Side-chain swaps in a minibinder against a lipase 3-like protein

The target is lipase 3-like from Nylanderia fulva.

Target sequence: MGIYDISAMITFITNMRSELLHTYIGHSMGATSFYITASKRPEIAQMVRMMINLAPAVYTNHMQSPIRYLVSYKKELQTLLPVIFSYFPAGASIKTTAHFAQIIESGEFRQYDYGRAKNLVIYNLVELPEYDLANITIPVALFYFDDDKLISSMDLKRLSHVLPNVMDLYQISESKFNHLDFLWANNAPQLVYEKIFQIMREENPNNITSTK

Starting binder sequence: DAFDALLSFLPSFFPSNRELIAAAGGNFFVLVSKDDDDDEIEVAVFVPSRDDDDRPKPVYVARFSSRERR

Computed backbone of the complex, before any changes:
């Protein structure tokens, strides 16, 4: 998960520089981590001037990958999820991978399910708390493409409607990108990097309010 | 300016770190800070760890400035 680590890193940098972090850029579950952190500690979101999302993994109702069907099989397959996710979220811990599987299975963006008894101890609730994205009021840009087998455009559009301040919803026009091609395809500088920097320049100069 | 320096750098950064990012599953994040007084940008790229106890690890930290030349 790393929620406290992300909070600590952002707080450390903003304290050292006496300025807000300019941009948080997250790819897939790296974006998910920010939403989890900011939902639980809204003050962390206010330490960041803007966020850029590259295929964010928040809602997964329309995931086309075979992984979606595997997570429907109960706990026997959950012990196999680290192997299956090693292709895509291989850097994630076992608990983080299991949390993502719970989100895929439920289609809801909720806190970790420890089981009923532990949930009562940890959350003091029988029902799982949902993460509240309405508290994330900083400008957010969302990048996606239609052929992403893991993050459907429909799920990304759902996220864009839940977030209060989406400044850009940018569809990548390349039809053959996979989830990782955002980063190193030969045309990524023209399709992705230049757009990121255009957005950052527009929000940077002293004019965050001018983007409303 | 510092954004121009960063833009010139990124096309080389991601291909050079391709194997590390792919091993992390592509679930990285980048923290960008900018010092308006010095026209300076600091960038830190992090990848997730496999264990809950392990923190995201920085794989690259860089500073870009239109004024500094070293």
């Amino acid at each position: 998960m790393g929620i406290y680590d992300i909070s600590a890193m952002i707080t450390f940098i903003t304290n050292m520089r006496s300025e807000l972090l300019h941009t948080y850029i997250g790819h897939s579950m790296g974006a998910t981590s920010f939403y989890i952190t900011a939902s639980k500690r809204p003050e962390i979101a206010q330490m960041v001037r803007m966020m850029i999302n590259l295929a964010p993994a928040v809602y997964t109702n329309h995931m086309q990958s075979p992984i979606r069907y595997l997570v429907s099989y109960k706990k026997e397959l959950q012990t196999l999820l680290p192997v299956i996710f090693s292709y895509f979220p291989a850097g994630a811990s076992i608990k983080t991978t299991a949390h993502f599987a719970q989100i895929i299975e439920s289609g809801e963006f909720r806190q970790y399910d420890y089981g009923r008894a532990k949930n009562l101890v940890i959350y003091n609730l029988v029902e799982l708390p949902e993460y509240d994205l309405a508290n994330i009021t900083i400008p957010v840009a969302l990048f996606y493409f239609d052929d992403d087998k893991l993050i459907s455009s429909m799920d990304l559009k759902r996220l864009s409607h839940v977030l209060p301040n989406v400044m850009d919803l940018y569809q990548i026009s390349e039809s053959k990108f996979n989830h990782l091609d955002f980063l190193w395809a030969n045309n990524a500088p023209q399709l992705v990097y230049e757009k990121i920097f255009q957005i950052m320049r527009e929000e940077n100069p002293n004019n965050i309010t001018s983007t409303k | 300016d510092a954004f121009d320096a960063l833009l010139s750098f990124l096309p080389s950064f991601f291909p050079s770190n391709r194997e590390l990012i792919a091993a992390a599953g592509g679930n990285f994040f980048v923290l960008v800070s900018k010092d308006d007084d010095d026209d300076e940008i600091e960038v830190a790229v992090f990848v997730p760890s496999r264990d809950d106890d392990d923190r995201p690890k920085p794989v690259y930290v860089a500073r870009f400035s239109s004024r500094e030349r070293r």

All structures and changes in binding described here are computed predictions, not measurements.

The first mutant carries E42D, in the binder's second strand, and its predicted binding stays about level. Binder Glu42 forms a salt bridge with target Arg17. Aspartate keeps the charge on a shorter side chain, but the mutant cannot be placed reliably on the target, so the fate of the bridge is unknown. The starting design remains the incumbent, the best design so far.

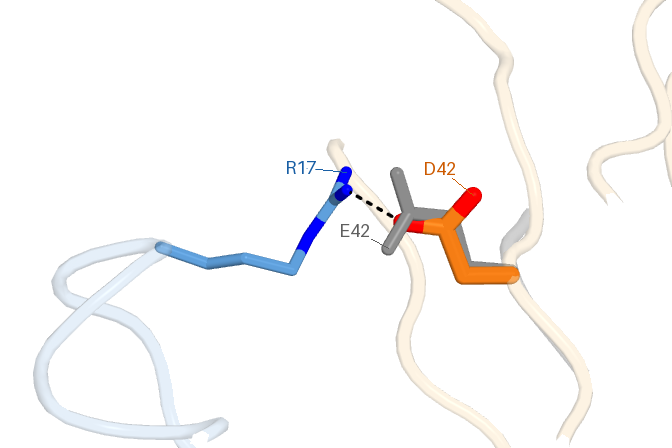
E42D beside target Arg17, with the old side chain in gray, the new one in orange and target residues in blue. Dashes in these pictures mark polar contacts in a single prediction; the description keeps to bonds found in a majority of the models.

F3Y, in the binder's helix, likely leaves complex formation about unaffected. Binder Phe3 rests against target Met200 and Arg201. Tyrosine keeps the ring and adds a hydroxyl, but the modelled arrangement is too uncertain to show what either touches. The swap is not kept.

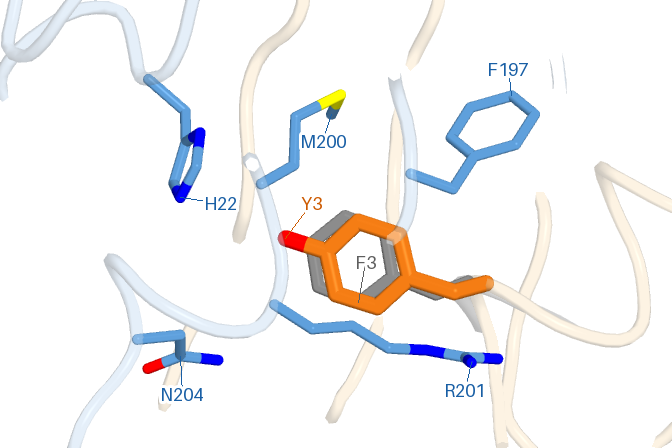
F3Y with target His22, Phe197, Met200, Arg201 and Asn204.

In the modelled complex, the F28E mutant binds less favorably than the incumbent. Binder Phe28, in the loop before the first strand, makes a backbone hydrogen bond with target His27 and packs against His27 and Leu183. No dependable structure emerges for the mutant, but glutamate probably gives up that packing and puts a charge beside a nonpolar surface.

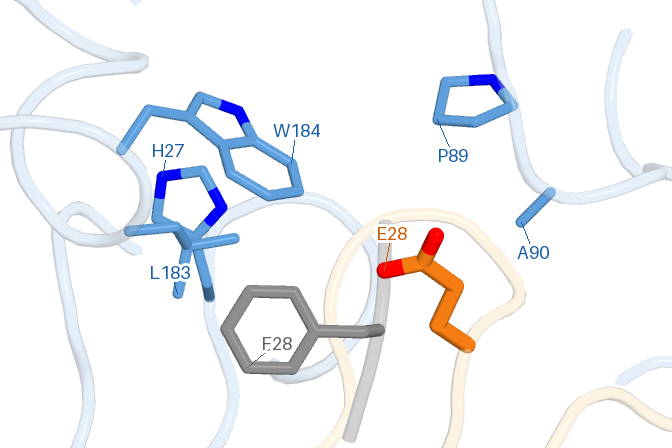
F28E among target His27, Pro89, Ala90, Leu183 and Trp184.

Swapping in F46Y is predicted to make a stronger binder, and this mutant becomes the incumbent. The second-strand ring lies against target Met9 both before and after. Elsewhere, binder Pro48 gains contact with target Pro89, while binder Asp36 loses a salt bridge to target Arg49. The hydroxyl has no evident partner on the target, so the contacts do not clearly explain the gain.

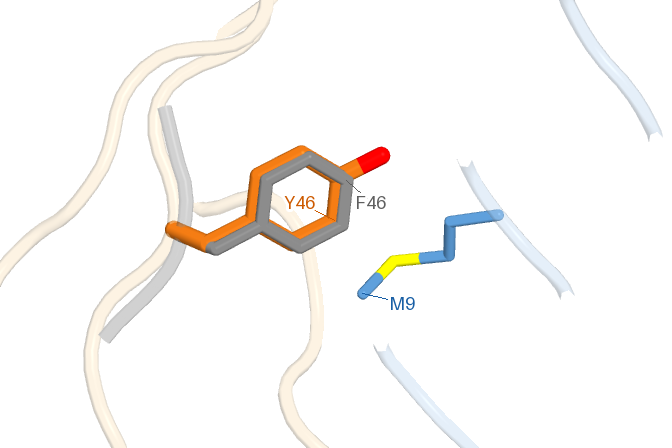
F46Y next to target Met9.

With S33A and D53G together, the binder is expected to bind more strongly, and both swaps are carried forward. In the first strand, binder Ala33 touches target Arg17 just as serine does. Binder position 53, in a loop, has no lasting target contact with either residue. The contacts offer no explanation, and neither swap can be credited alone.

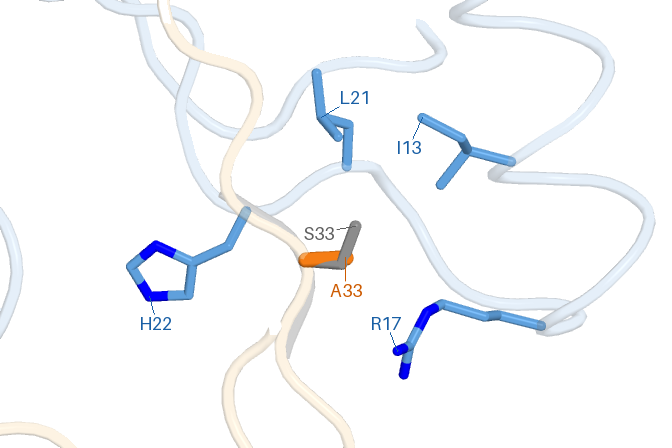
S33A with target Ile13, Arg17, Leu21 and His22.

Predicted binding drops sharply with A22V. Binder Ala22, late in the helix, only grazes target Leu180 and Trp184. Valine is bulkier, branches close to the backbone and suits a helix less well, so it may crowd the site or disturb the fold. The mutant's placement is too doubtful to distinguish these possibilities.

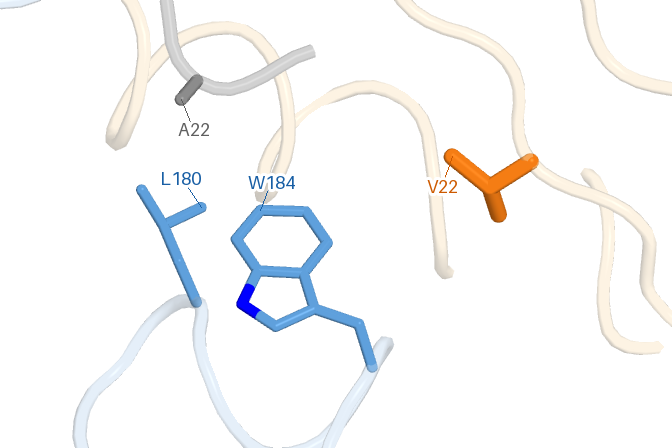
A22V laid onto the incumbent's pose, near target Leu180 and Trp184.

L10F likely favors complex formation, and it joins the incumbent. In the binder's helix, Leu10 lies against target Phe197, whereas Phe10 reaches target Ile25 and Tyr193. The larger ring plausibly fills more of the nonpolar space between a target strand and helix. Binder Lys34 also gains a backbone hydrogen bond to target Arg17.

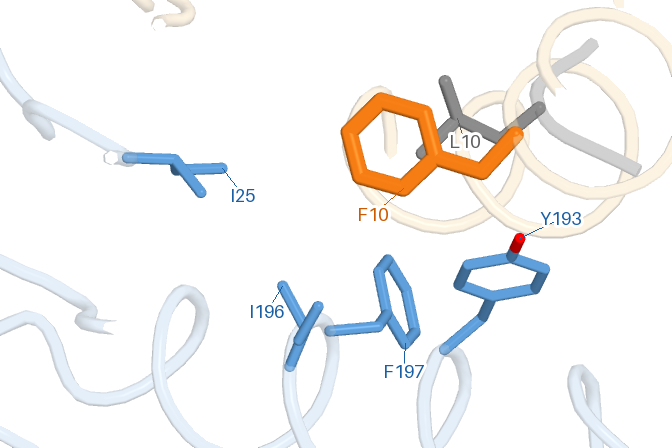
L10F among target Ile25, Tyr193, Ile196 and Phe197.

Modelled on this new background, the F3Y mutant binds less favorably than the incumbent. Binder Phe3 now touches target His22 as well as Met200 and Arg201. Tyrosine adds a hydrogen bond to the backbone of target Met200 but loses His22, and the bond from binder Lys34 to target Arg17 disappears. These losses seem to outweigh both the new bond and some added packing by binder Leu7 and Arg50.

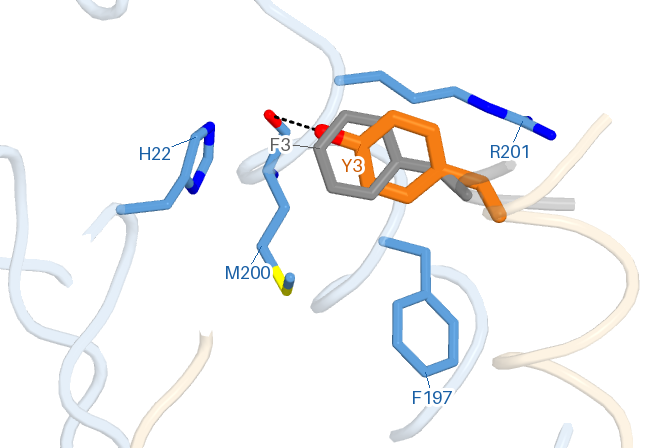
F3Y beside target His22, Phe197, Met200 and Arg201.

Swapping in L7Q and P11V gives a stronger predicted binder, which becomes the incumbent. Both sit in the helix. Binder Gln7 keeps contact with target Phe197 but gives up Glu194, and binder Val11 keeps target Pro189 but gives up Tyr193. Farther off, binder Arg50 gains packing against target Ala90, while binder Asp36 loses both a repulsive approach to target Glu19 and a salt bridge to target Arg49, present again in the preceding incumbent. Removing a proline may relax the helix, but the effects of the two swaps cannot be separated.

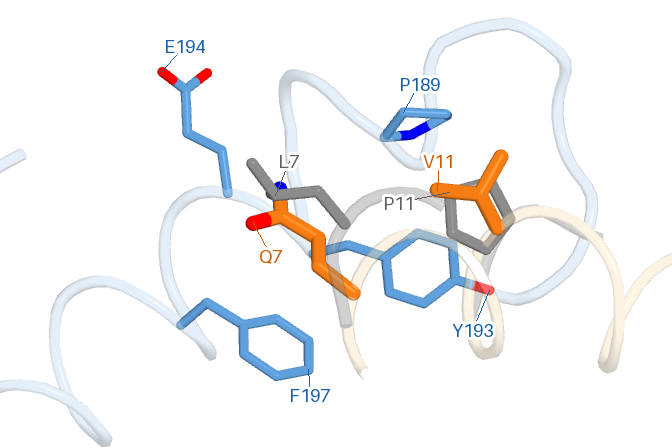
L7Q and P11V with target Pro189, Tyr193, Glu194 and Phe197.

If this incumbent takes F3Y, it is expected to bind far less strongly. Binder Phe3 here sits among target His22, Phe197, Met200 and Arg201, and tyrosine retains only Met200 and Arg201. Other contacts rearrange, with a backbone hydrogen bond to target His27 passing from binder Asn27 to Gly26. The ring seems more closely enclosed than in the starting design, which could explain why a hydroxyl tolerated there is costly here.

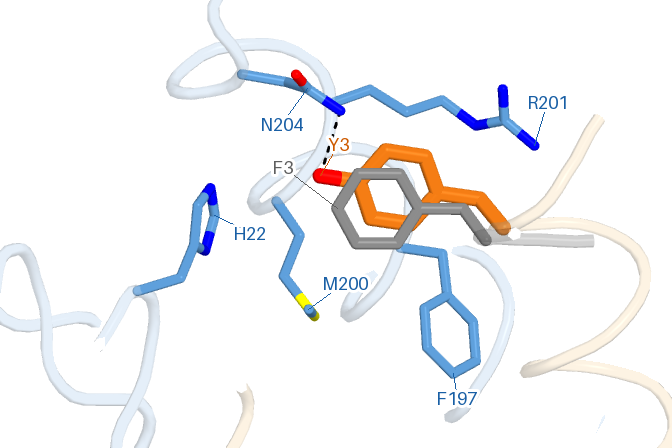
F3Y among target His22, Phe197, Met200, Arg201 and Asn204.

Given F3Y together with A44Y, computed binding drops. Binder Tyr44, in the second strand, reaches target Ile13, where alanine makes no regular contact. Binder Tyr3 hydrogen-bonds to the backbone of target Met200 and keeps Phe197, but again loses His22, and binder Phe10 comes away from target Ile25. The new packing apparently fails to compensate, although the effect of A44Y alone is unknown.

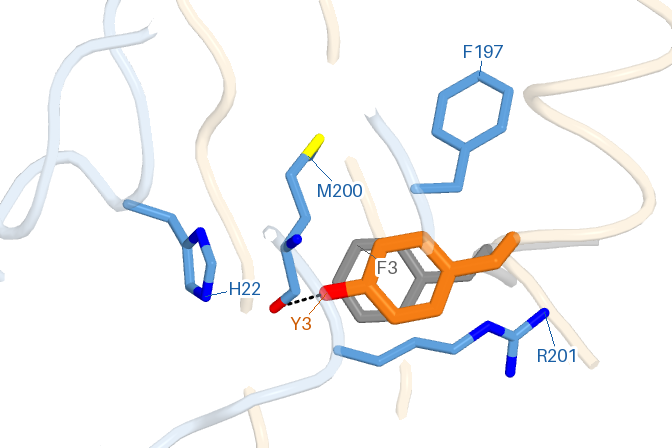
The F3Y site of the mutant that also carries A44Y, with target His22, Phe197, Met200 and Arg201.

Pairing F3Y with E42D likely disfavors complex formation. Binder Asp42 preserves the salt bridge to target Arg17, and binder Asp35 forms another, though binder Asp36 approaches the like-charged target Glu19. Binder Tyr3 loses target His22 and Phe197. That loss matches the one seen with F3Y alone on this incumbent, making the tyrosine the more likely cause.

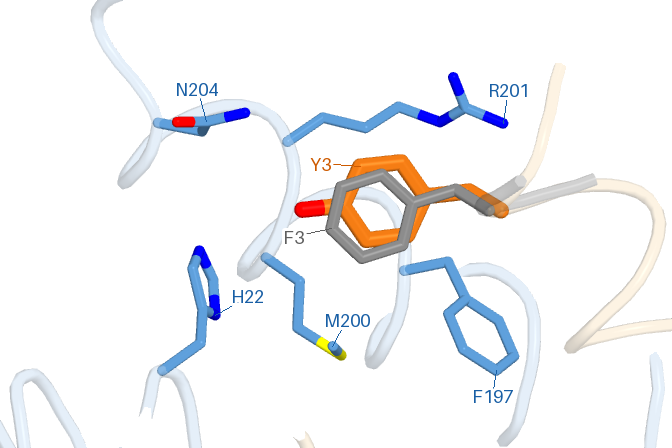
The F3Y site of the mutant that also carries E42D, with target His22, Phe197, Met200 and Arg201.

In the computed complex, the R69A mutant binds about as favorably as the incumbent, which stays in place. Position 69 lies in the binder's tail, where neither arginine nor alanine engages the target consistently. Elsewhere, binder Val11 gains target Tyr193 and binder Asp36 nears target Glu19, with little net consequence.

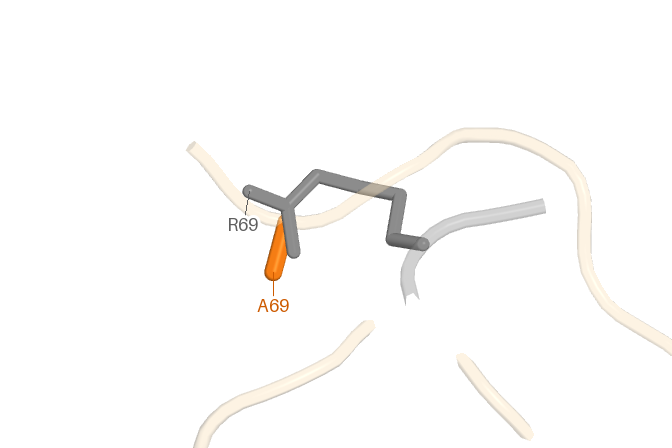
R69A, with the old binder laid onto the new pose and no target residue near enough to draw.

Swapping in L31Y is predicted to leave a much weaker binder. Binder Leu31, in the first strand, nestles against target Ile13, Leu21 and Tyr24. Tyrosine loses target Tyr24, extends to Arg17, Glu19 and Leu20, and hydrogen-bonds to Thr14. The binder shifts, however, and its Asn27 loses hydrogen bonds to target His27 and Ser28. The larger side chain probably fits only by displacing the binder, so its extra contacts come at the expense of others.

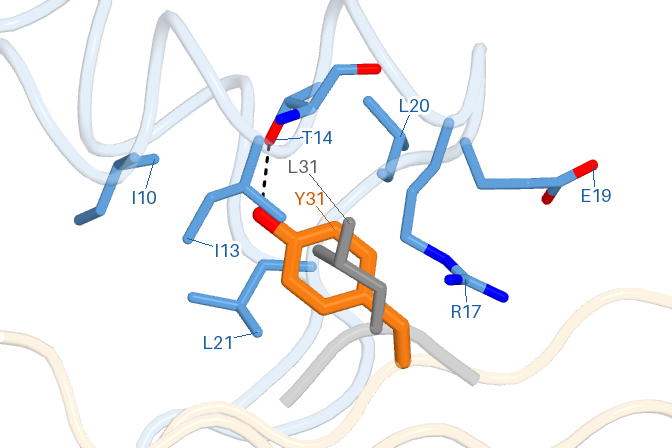
L31Y, with the old binder laid onto the new pose, near target Ile13, Thr14, Arg17, Glu19, Leu20 and Leu21.

With V32N, the binder is expected to bind far less strongly. Binder Val32 pairs its backbone with target His22 and Thr23, while its side chain meets Thr23 and Met200. The mutant yields no trustworthy arrangement. Asparagine is polar and less inclined than valine to form a strand, so it may undermine both the pairing and the packing.

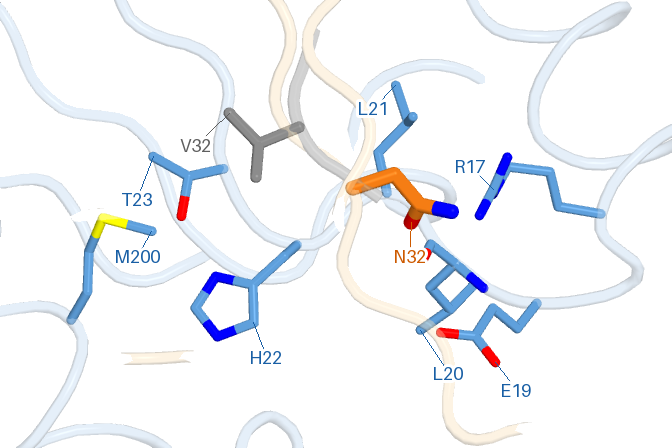
V32N with target Leu21, His22, Thr23, Met200 and their neighbors.

Modelled binding falls steeply with R18G and I21K. In the incumbent's helix, Arg18 and Ile21 both lean on target Trp184. Glycine abandons that contact, although lysine still reaches target Trp184 and adds Leu180. The binder moves, its Pro15 leaves the tryptophan, and its Asn27 loses hydrogen bonds to target His27 and Ser28. Poorer cover of the tryptophan and a more flexible helix are plausible causes, but each swap's share is unknown.

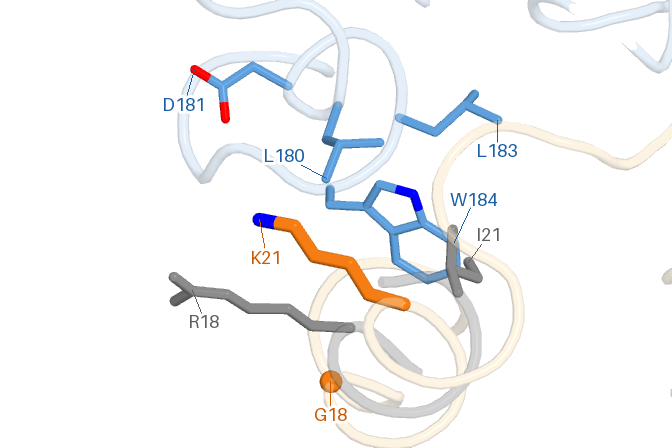
R18G and I21K beside target Leu180, Asp181, Leu183 and Trp184.

F14L combined with G26R likely disfavors complex formation by a wide margin. Binder Phe14, in the helix, contacts target Leu183 and Tyr193, and binder Gly26, in the following loop, just brushes target His27 and Leu180. Leucine may underfill the ring's site, while arginine may crowd the loop or hinder its turn. Without a reliable structure or separate mutants, both ideas remain tentative.

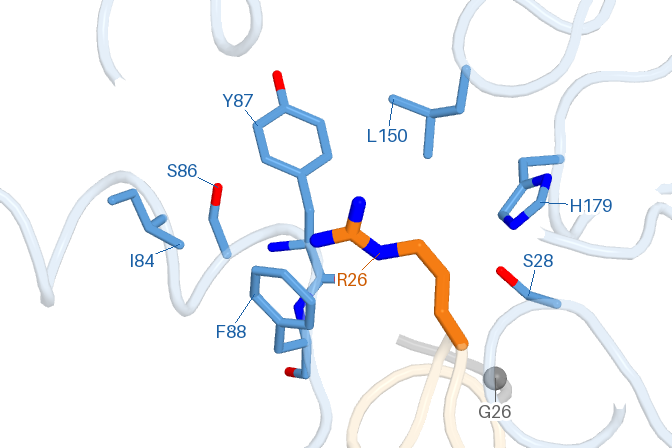
G26R laid onto the incumbent's pose, near target Ser28, Tyr87, Phe88 and His179.

In the predicted complex, the N27Q mutant binds less favorably than the incumbent. Binder Asn27, in the same loop, hydrogen-bonds to target His27, Ser28 and the backbone of Met29. Glutamine touches target Met29 and Pro89 but makes none of those bonds, although binder Gly26 picks up one to target His27. The extra methylene probably carries the amide past its partners.

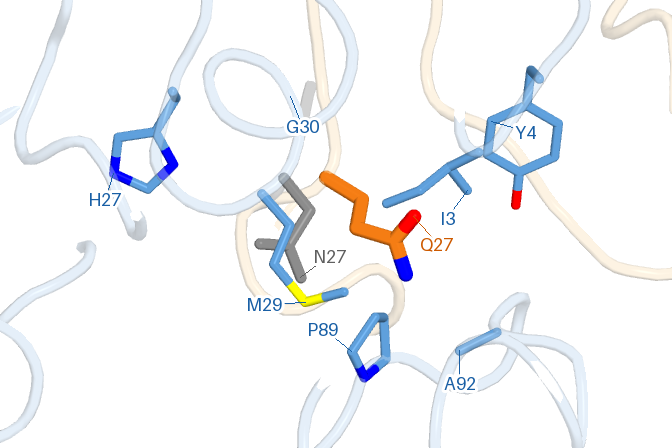
N27Q with target His27, Met29, Gly30 and Pro89.

The best design overall carries L7Q, L10F, P11V, S33A, F46Y and D53G. It is predicted to bind far better than the starting design, and its interface is modelled with confidence.

Final binder sequence: DAFDALQSFFVSFFPSNRELIAAAGGNFFVLVAKDDDDDEIEVAVYVPSRDDGDRPKPVYVARFSSRERR

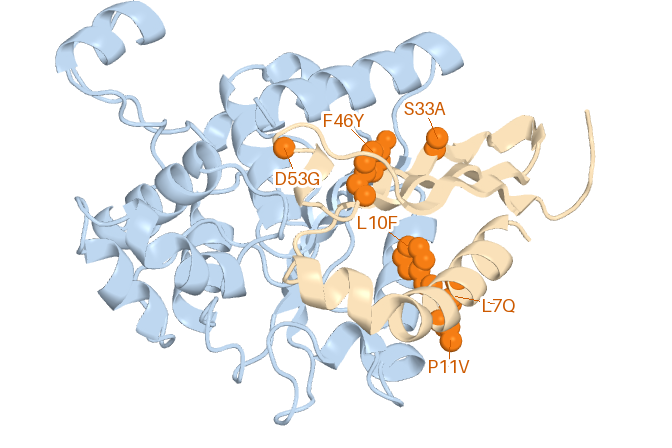
The whole final complex, with the target in pale blue, the binder in pale orange and the side chains that differ from the start as orange spheres.

The predictions favor a binder that pairs a strand with target residues His22 to His27 and covers the neighboring nonpolar surfaces with a helix. Along the binder's strand, Val30 and Val32 supply backbone hydrogen bonds, while Phe29, Leu31 and Val32 supply hydrophobic packing. In the preceding binder loop, the short amide of Asn27 suits target Ser28 and Met29, and the ring of binder Phe28 suits target His27 and Leu183.

On the binder's helix, the predictions favor phenylalanine at position 3, among target His22, Phe197, Met200 and Arg201, and at position 10, against target Ile25 and Tyr193. The best design also retains Phe14, a small residue at position 22, and Arg18 and Ile21 over target Trp184. In the binder's second strand, tyrosine at position 46 is preferred to phenylalanine beside target Met9. L7Q with P11V, and S33A with D53G, are supported only as pairs.

The changes to avoid in the binder, according to these predictions, are a hydroxyl at position 3 once that ring is closely packed, tyrosine at 31, valine at 22, a longer amide at 27, and glutamate at 28 or asparagine at 32 in place of nonpolar side chains. The same holds for R18G with I21K and for F14L with G26R. Close fit appears to matter more than added contacts, especially where those contacts cost the hydrogen bonds of binder Asn27.